# An antibody Fv against a DUF5655 domain-containing protein

The target was a DUF5655 domain-containing protein, or possibly one domain of it, from unclassified Deltaproteobacteria. Its site was a face of β-strands bordered by a helix. All structures and binding outcomes here came from a model; none was measured.

Target: MAKAQLIYYFKDYLNDEHYVLEQKIYKVEDLDKFPDGIKYSLILFDRKSKNKVLMDNHHPKSHHVHVGDKEFEYHFTNEPKLMQDFKKFVYQYMGVKL

Starting Fv: VH: QVQLVQSGAEVKKPGSSVKVSCKASGGSISYLIISWVRQAPGQGLEWMGWINPMLGKTNYAQKFQGRVIITADESSNTAYMELNSLKSEDTAVYYCAKRGDGEFEYGYYYDYQYGDIWGQGTMVTVSS VL: DIVLTQTPLSLPVSLGDQASISCRSSQSVVDIDGEEDLHWYLQKPGQSPKLLIYKVSNRASGVPDRFSGSGSGTDFTLKISRVEAEDLGVYFCSQEGKGPRITFGAGTKLELK

Numbering runs sequentially along each chain, without an antibody scheme. At the start, the heavy chain covered target Tyr8 and Phe10 and reached Met83 on the helix, while the light chain lay by target Lys11 and Tyr13. Each variant was built from, and compared with, the template, meaning the best design so far.

## The loops around target Tyr8 and Phe10

The first variant changed heavy-chain Met54 to Ile (CDR-H2) and light-chain Pro100 to Glu (CDR-L3). In silico, its affinity fell far below the template's. Met54 had packed on target Tyr8 and Met83, and Pro100 on target Asp12. The variant could not be placed reliably, but branched Ile may have fitted poorly, and Glu may have repelled Asp12.

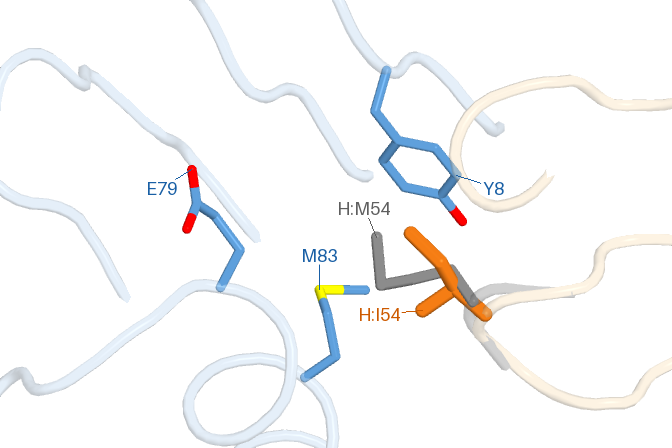
Heavy-chain Met54 to Ile by target Tyr8, Glu79 and Met83, with the old side chain gray, the new one orange and target residues blue. Here and below, any dashes link polar atoms that lie close in one sampled model; the text goes by what most predictions agree on, which may be fewer bonds.

Heavy-chain Tyr31 to Glu (CDR-H1) came with Asp101 to Arg, Tyr108 to His and Asp111 to Asn (all CDR-H3). Affinity probably sank far below the template's, and no dependable pose emerged. Tyr31 had rested on target Ile7 and Tyr8, a largely nonpolar surface unlikely to welcome a carboxylate. Asp101 and Tyr108 had also touched the target, so the blame could not be assigned.

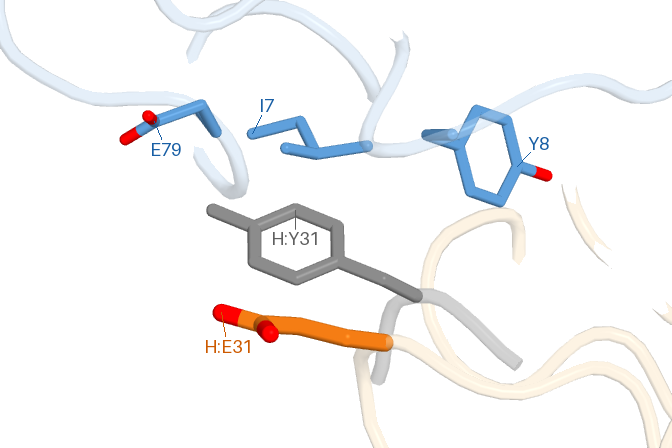
Heavy-chain Tyr31 to Glu near target Ile7, Tyr8 and Glu79.

With heavy-chain Tyr31 to Lys, Lys57 to Leu (CDR-H2) and Tyr108 to Arg, plus light-chain Pro100 to Ala, binding was predicted to weaken greatly. The pose was unresolved. Lys57 had lain on target Phe10, and Tyr108 on target Ala2 and Phe34. Trading two packing rings for flexible cations was one plausible cost.

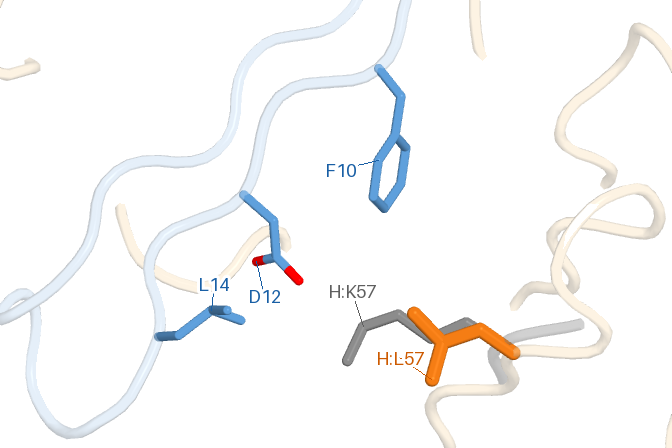
Heavy-chain Lys57 to Leu, overlaid on the template's pose, near target Phe10, Asp12 and Leu14.

Heavy-chain Met54 to Leu was paired with light-chain Asp31 to Asn (CDR-L1). Computed affinity improved, and this variant became the template. Leu54 kept target Tyr8 and Met83 and added Pro80, suggesting a snugger hydrophobic fit between strand and helix. Asn31 only brushed target Tyr13, to which Asp had hydrogen-bonded, and heavy-chain Leu55 lost target Gln23. The contacts pointed to Leu54, though neither mutation was tested alone.

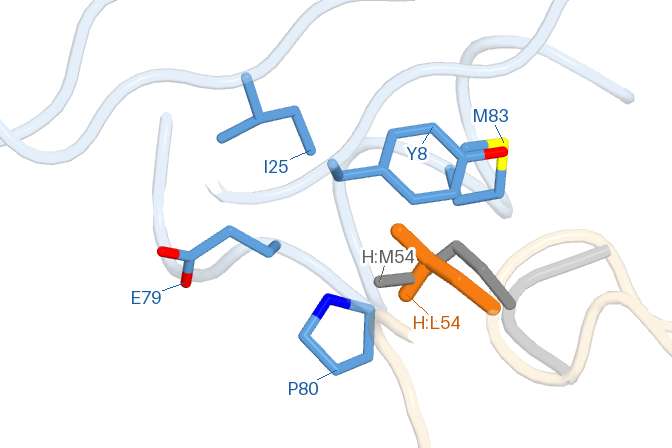
Heavy-chain Met54 to Leu among target Tyr8, Ile25, Glu79, Pro80 and Met83.

## The light-chain edge and its heavy-chain neighbors

Light-chain Lys98 to Gln and Pro100 to Leu, both in CDR-L3, probably left affinity level, and the template stayed. Neither old residue held a steady contact in this template. Gln98 grazed target Asp16 and Leu100 packed on target Phe10 and Asp12, so extra contact did not by itself bring a gain.

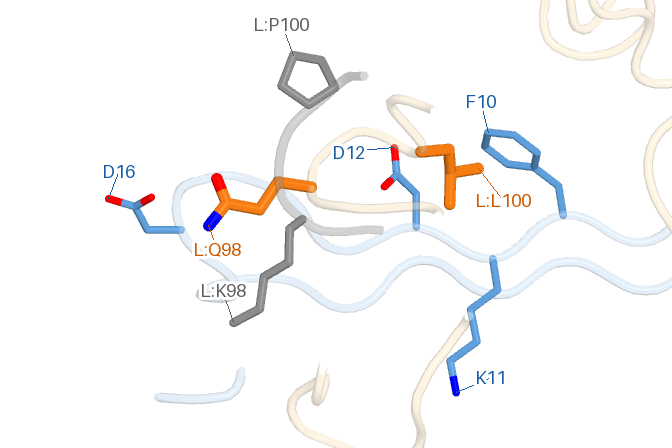
Light-chain Pro100 to Leu and Lys98 to Gln by target Phe10, Lys11, Asp12 and Asp16, with the old binder overlaid on the new pose.

Introducing heavy-chain Leu54 to Val with light-chain Asn31 to Leu was expected to weaken binding sharply. The model found no settled pose. Shorter Val may not have spanned target Tyr8, Pro80 and Met83, while Leu31 put a nonpolar group where Asn had skimmed target Tyr13.

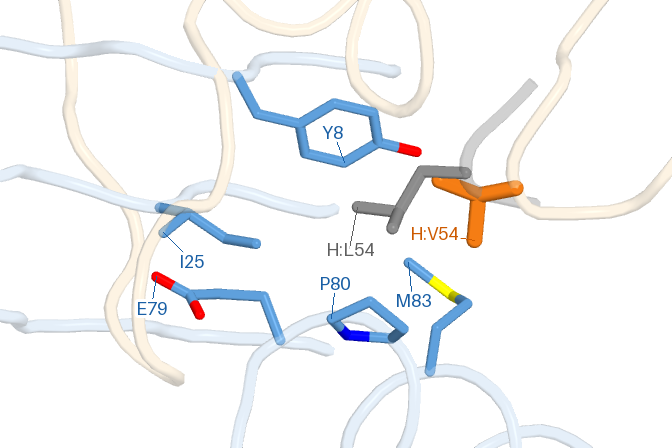
Heavy-chain Leu54 to Val, overlaid on the template's pose, among target Tyr8, Pro80 and Met83.

For heavy-chain Tyr31 to Phe with light-chain Asp33 to Gly (CDR-L1), affinity declined in silico. Phe31 kept Tyr's packing on target Ile7, Tyr8 and Glu79. Gly33 gave up a salt bridge to target Lys11 and a hydrogen bond to target Tyr13. That was the likelier cause, although the missing Tyr hydroxyl may have contributed.

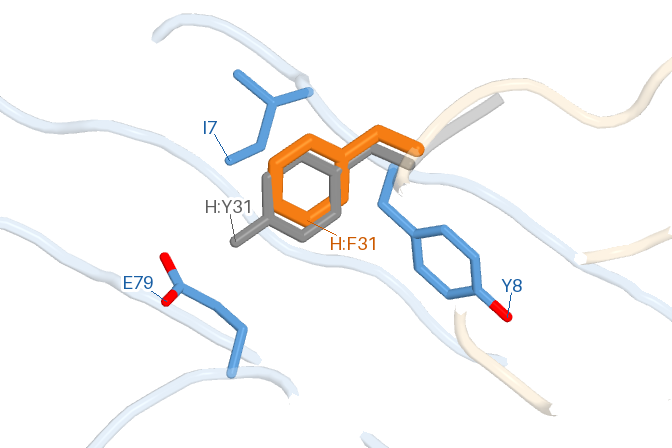
Heavy-chain Tyr31 to Phe against target Ile7, Tyr8 and Glu79.

## The strand face and the groove beside the helix

Heavy-chain Ile33 to Thr (CDR-H1), Leu54 to Phe and Gly107 to Ala (CDR-H3) accompanied light-chain Asn31 to His. Affinity probably dropped well below the template's. Ile33 had packed on target Tyr8 and Phe10, whereas smaller, polar Thr only grazed target Tyr9 and Phe10. Phe54 exchanged target Pro80 for Ile25 and Glu79, and Ala107 made no steady contact. His31 packed on target Tyr13 and hydrogen-bonded to Glu17, apparently too little to offset the thinner cover on the aromatics.

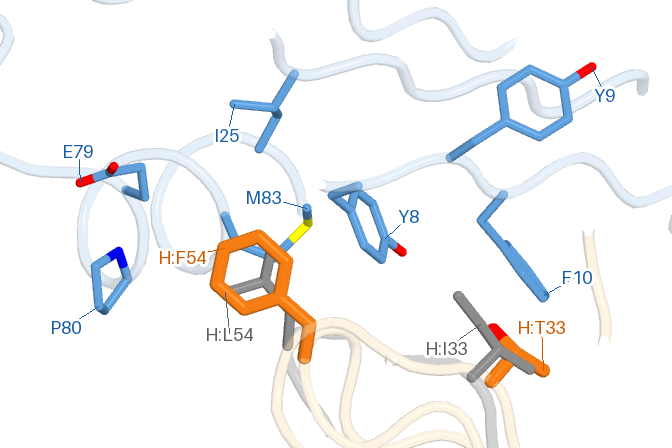
Heavy-chain Leu54 to Phe and Ile33 to Thr near target Tyr8, Phe10, Ile25 and Met83.

When heavy-chain Tyr31 to Lys was combined with heavy-chain Tyr110 to Lys (CDR-H3), much weaker binding was predicted. No trustworthy pose remained. Tyr110 had only skimmed target Tyr26, so losing the Tyr31 ring from target Ile7, Tyr8 and Glu79 seemed the greater cost.

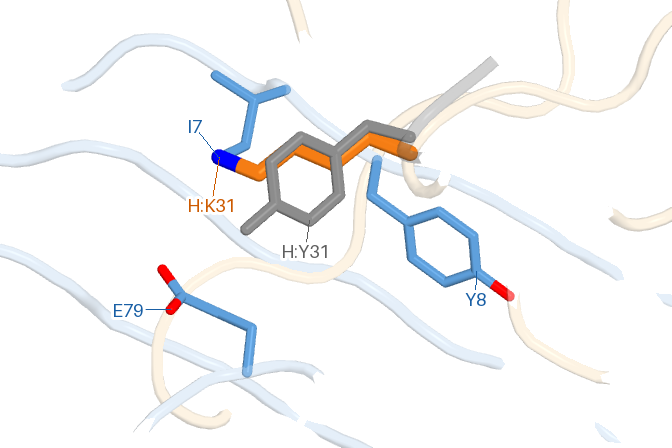
Heavy-chain Tyr31 to Lys, overlaid on the template's pose, near target Ile7, Tyr8 and Glu79.

Another variant took heavy-chain Leu54 to Thr and Asp111 to Glu, with light-chain Asn31 to Ser and Ile32 to Arg (CDR-L1). Its modelled affinity declined steeply, and its placement was uncertain. Ile32 had packed on target Tyr13, Glu17, Val20 and Arg47, where Arg risked crowding and repulsion from Arg47. Thr54 also offered the groove less hydrophobic surface.

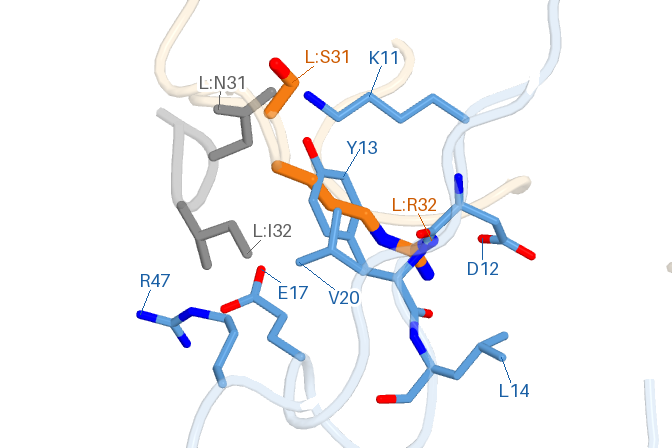
Light-chain Ile32 to Arg and Asn31 to Ser, overlaid on the template's pose, near target Tyr13, Glu17, Val20 and Arg47.

Heavy-chain Leu54 to Arg with light-chain Ile32 to Leu probably lowered affinity greatly. The pose could not be pinned down. Arg brought charge to the nonpolar patch at target Tyr8, Pro80 and Met83, though the milder change of shape beside target Tyr13 could also have mattered.

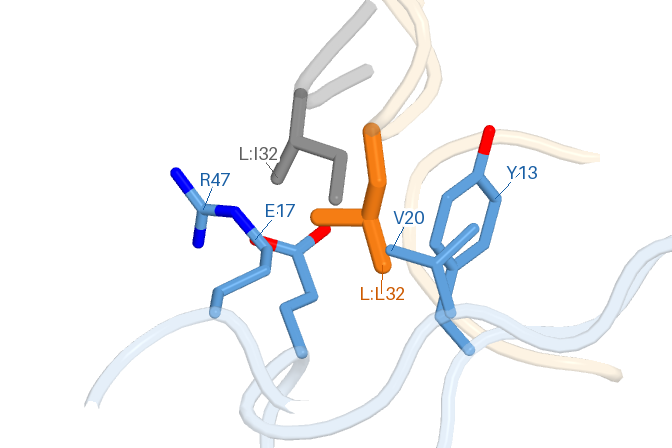
Light-chain Ile32 to Leu, overlaid on the template's pose, near target Tyr13, Glu17, Val20 and Arg47.

With heavy-chain Tyr31 to Ile and Leu54 to Tyr, binding was expected to be far weaker. There was no credible pose to inspect. Both old residues had packed on target Tyr8; Ile may have covered it poorly, and Tyr may have been too bulky against the helix.

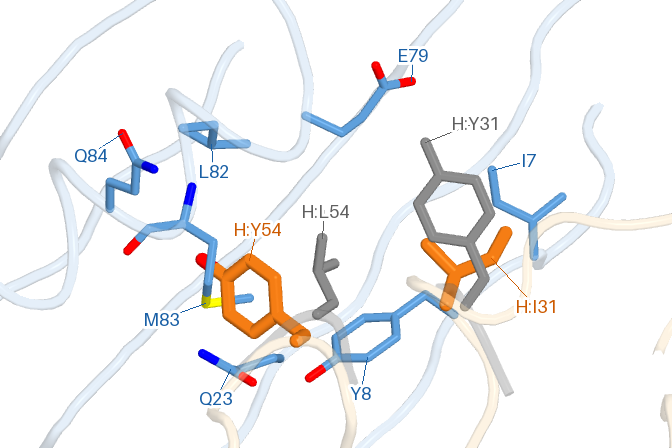
Heavy-chain Leu54 to Tyr and Tyr31 to Ile, overlaid on the template's pose, near target Ile7, Tyr8, Glu79 and Met83.

## CDR-H2 and CDR-H3

Heavy-chain Leu55 to Phe (CDR-H2), Asp101 to Gln and Asp111 to Ser were joined by light-chain Pro100 to Leu. In silico, affinity rose, and all these mutations passed into the new template. Phe55 kept Leu's packing on target Phe10, Met83 and Lys87 and its backbone hydrogen bond to Lys87. It also reached target Leu21, Gln23 and Leu98, suggesting that the ring filled spare hydrophobic space.

Gln101 hydrogen-bonded to the backbone of target Ile7, whereas Asp had only brushed target Leu6. Ser111 made no steady contact. Leu100 again packed on target Phe10 and Asp12, but had brought no gain alongside Gln98. Phe55 and Gln101 were therefore the likeliest contributors, though neither was isolated.

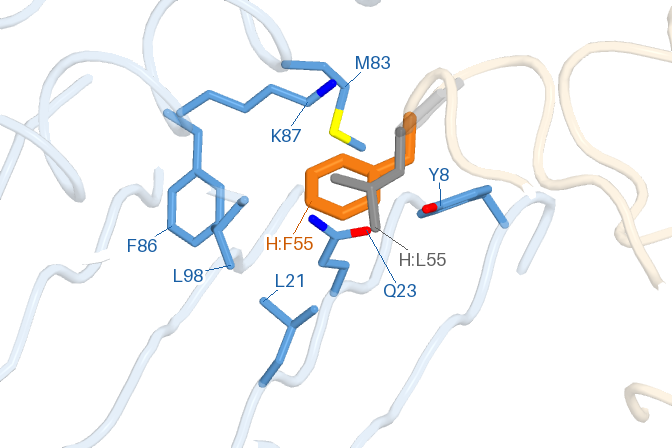
Heavy-chain Leu55 to Phe among target Leu21, Gln23, Met83, Phe86, Lys87 and Leu98.

Heavy-chain Gly102 to Tyr (CDR-H3) with light-chain Val29 to Ile (CDR-L1) probably held affinity level, and the template was kept. Tyr102, like Gly, only grazed target Leu6, and residue 29 stayed clear of the target. The added bulk apparently found nothing to fill.

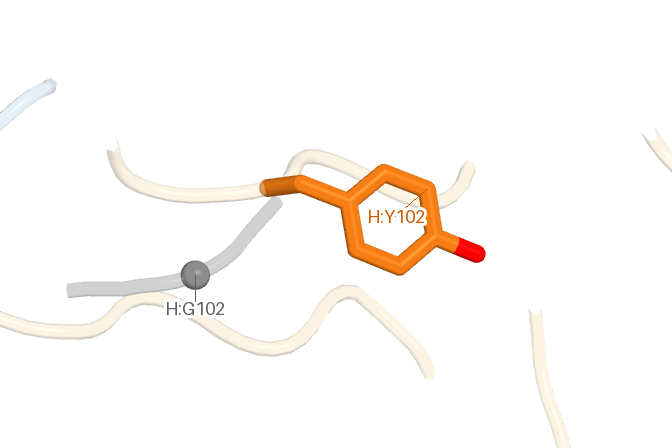
Heavy-chain Gly102 to Tyr, with no target residue close enough to draw.

With heavy-chain Leu54 to Met, Phe104 to Asp and Tyr112 to Asn (the latter two in CDR-H3), plus light-chain Leu100 to Asn, binding was predicted to stay about the same. The template was unchanged. Met54 kept target Tyr8, Glu79 and Met83, trading Pro80 for Ile25. The CDR-H3 mutations lost packing on target Tyr26, Leu6 and Tyr9. However, Asn100 hydrogen-bonded to target Asp12 and the Lys11 backbone, and light-chain Lys98 gained a salt bridge to target Asp16. These gains may have balanced the losses.

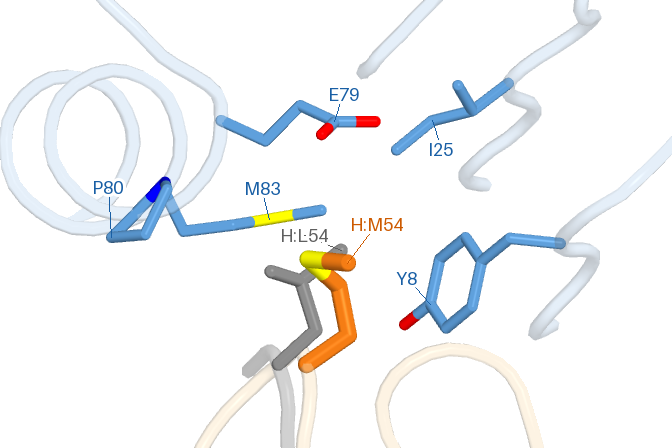
Heavy-chain Leu54 to Met among target Tyr8, Ile25, Glu79, Pro80 and Met83.

A heavy-chain variant combined Tyr31 to Phe, Leu54 to Arg, Gly56 to Leu (CDR-H2) and Tyr112 to Phe. Its computed affinity fell far below the template's. Phe31 lost the hydrogen bond that Tyr made to target Glu79 in this template, and Phe112 lost target Tyr9. Arg54 touched the same residues as Leu, but may have paid for burying its charge. Leu56, like Gly, only brushed target Lys87, and the bulkier residue may have strained the loop.

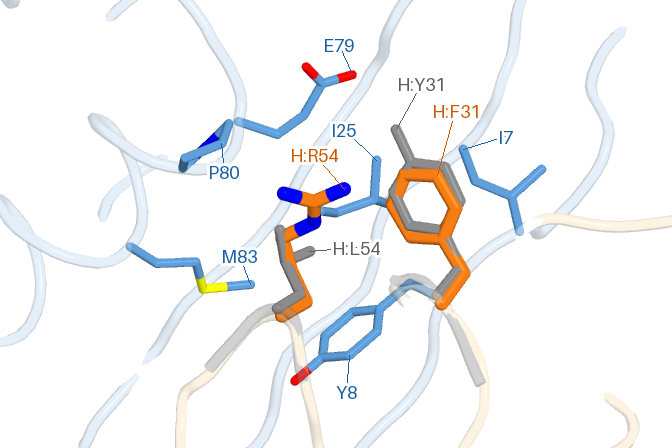
Heavy-chain Leu54 to Arg and Tyr31 to Phe near target Ile7, Tyr8, Glu79, Pro80 and Met83.

## The whole interface

The best design carried heavy-chain Leu54, Phe55, Gln101 and Ser111 with light-chain Asn31 and Leu100. It was predicted to bind far better than the starting Fv, with a confidently modelled interface.

Final Fv: VH: QVQLVQSGAEVKKPGSSVKVSCKASGGSISYLIISWVRQAPGQGLEWMGWINPLFGKTNYAQKFQGRVIITADESSNTAYMELNSLKSEDTAVYYCAKRGQGEFEYGYYYSYQYGDIWGQGTMVTVSS VL: DIVLTQTPLSLPVSLGDQASISCRSSQSVVNIDGEEDLHWYLQKPGQSPKLLIYKVSNRASGVPDRFSGSGSGTDFTLKISRVEAEDLGVYFCSQEGKGLRITFGAGTKLELK

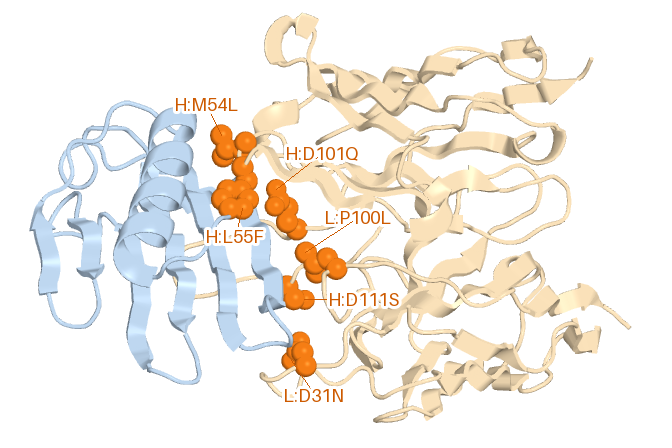
The final complex, with the target pale blue, the binder pale orange and side chains that differ from the start as orange spheres.

The predictions favored a hydrophobic heavy-chain core over target Tyr8, Phe10 and Met83: Leu or Met at 54, Phe at 55, and the original Ile33 and Trp50. They also favored Tyr31, whose ring packed on target Ile7 and Tyr8 while its hydroxyl reached Glu79, and Gln101 as a partner for the target's backbone. On the light chain, they favored nonpolar Ile32 against target Tyr13 and acidic Asp33 beside target Lys11. Light-chain position 100 accepted either Leu packing or Asn hydrogen bonds.

The changes to avoid, by these predictions, were replacing heavy-chain Tyr31, putting β-branched, aromatic or charged side chains at heavy-chain 54, and disturbing light-chain Ile32 or Asp33. Each was seen only alongside other mutations, so the preferences for individual positions remained inferences.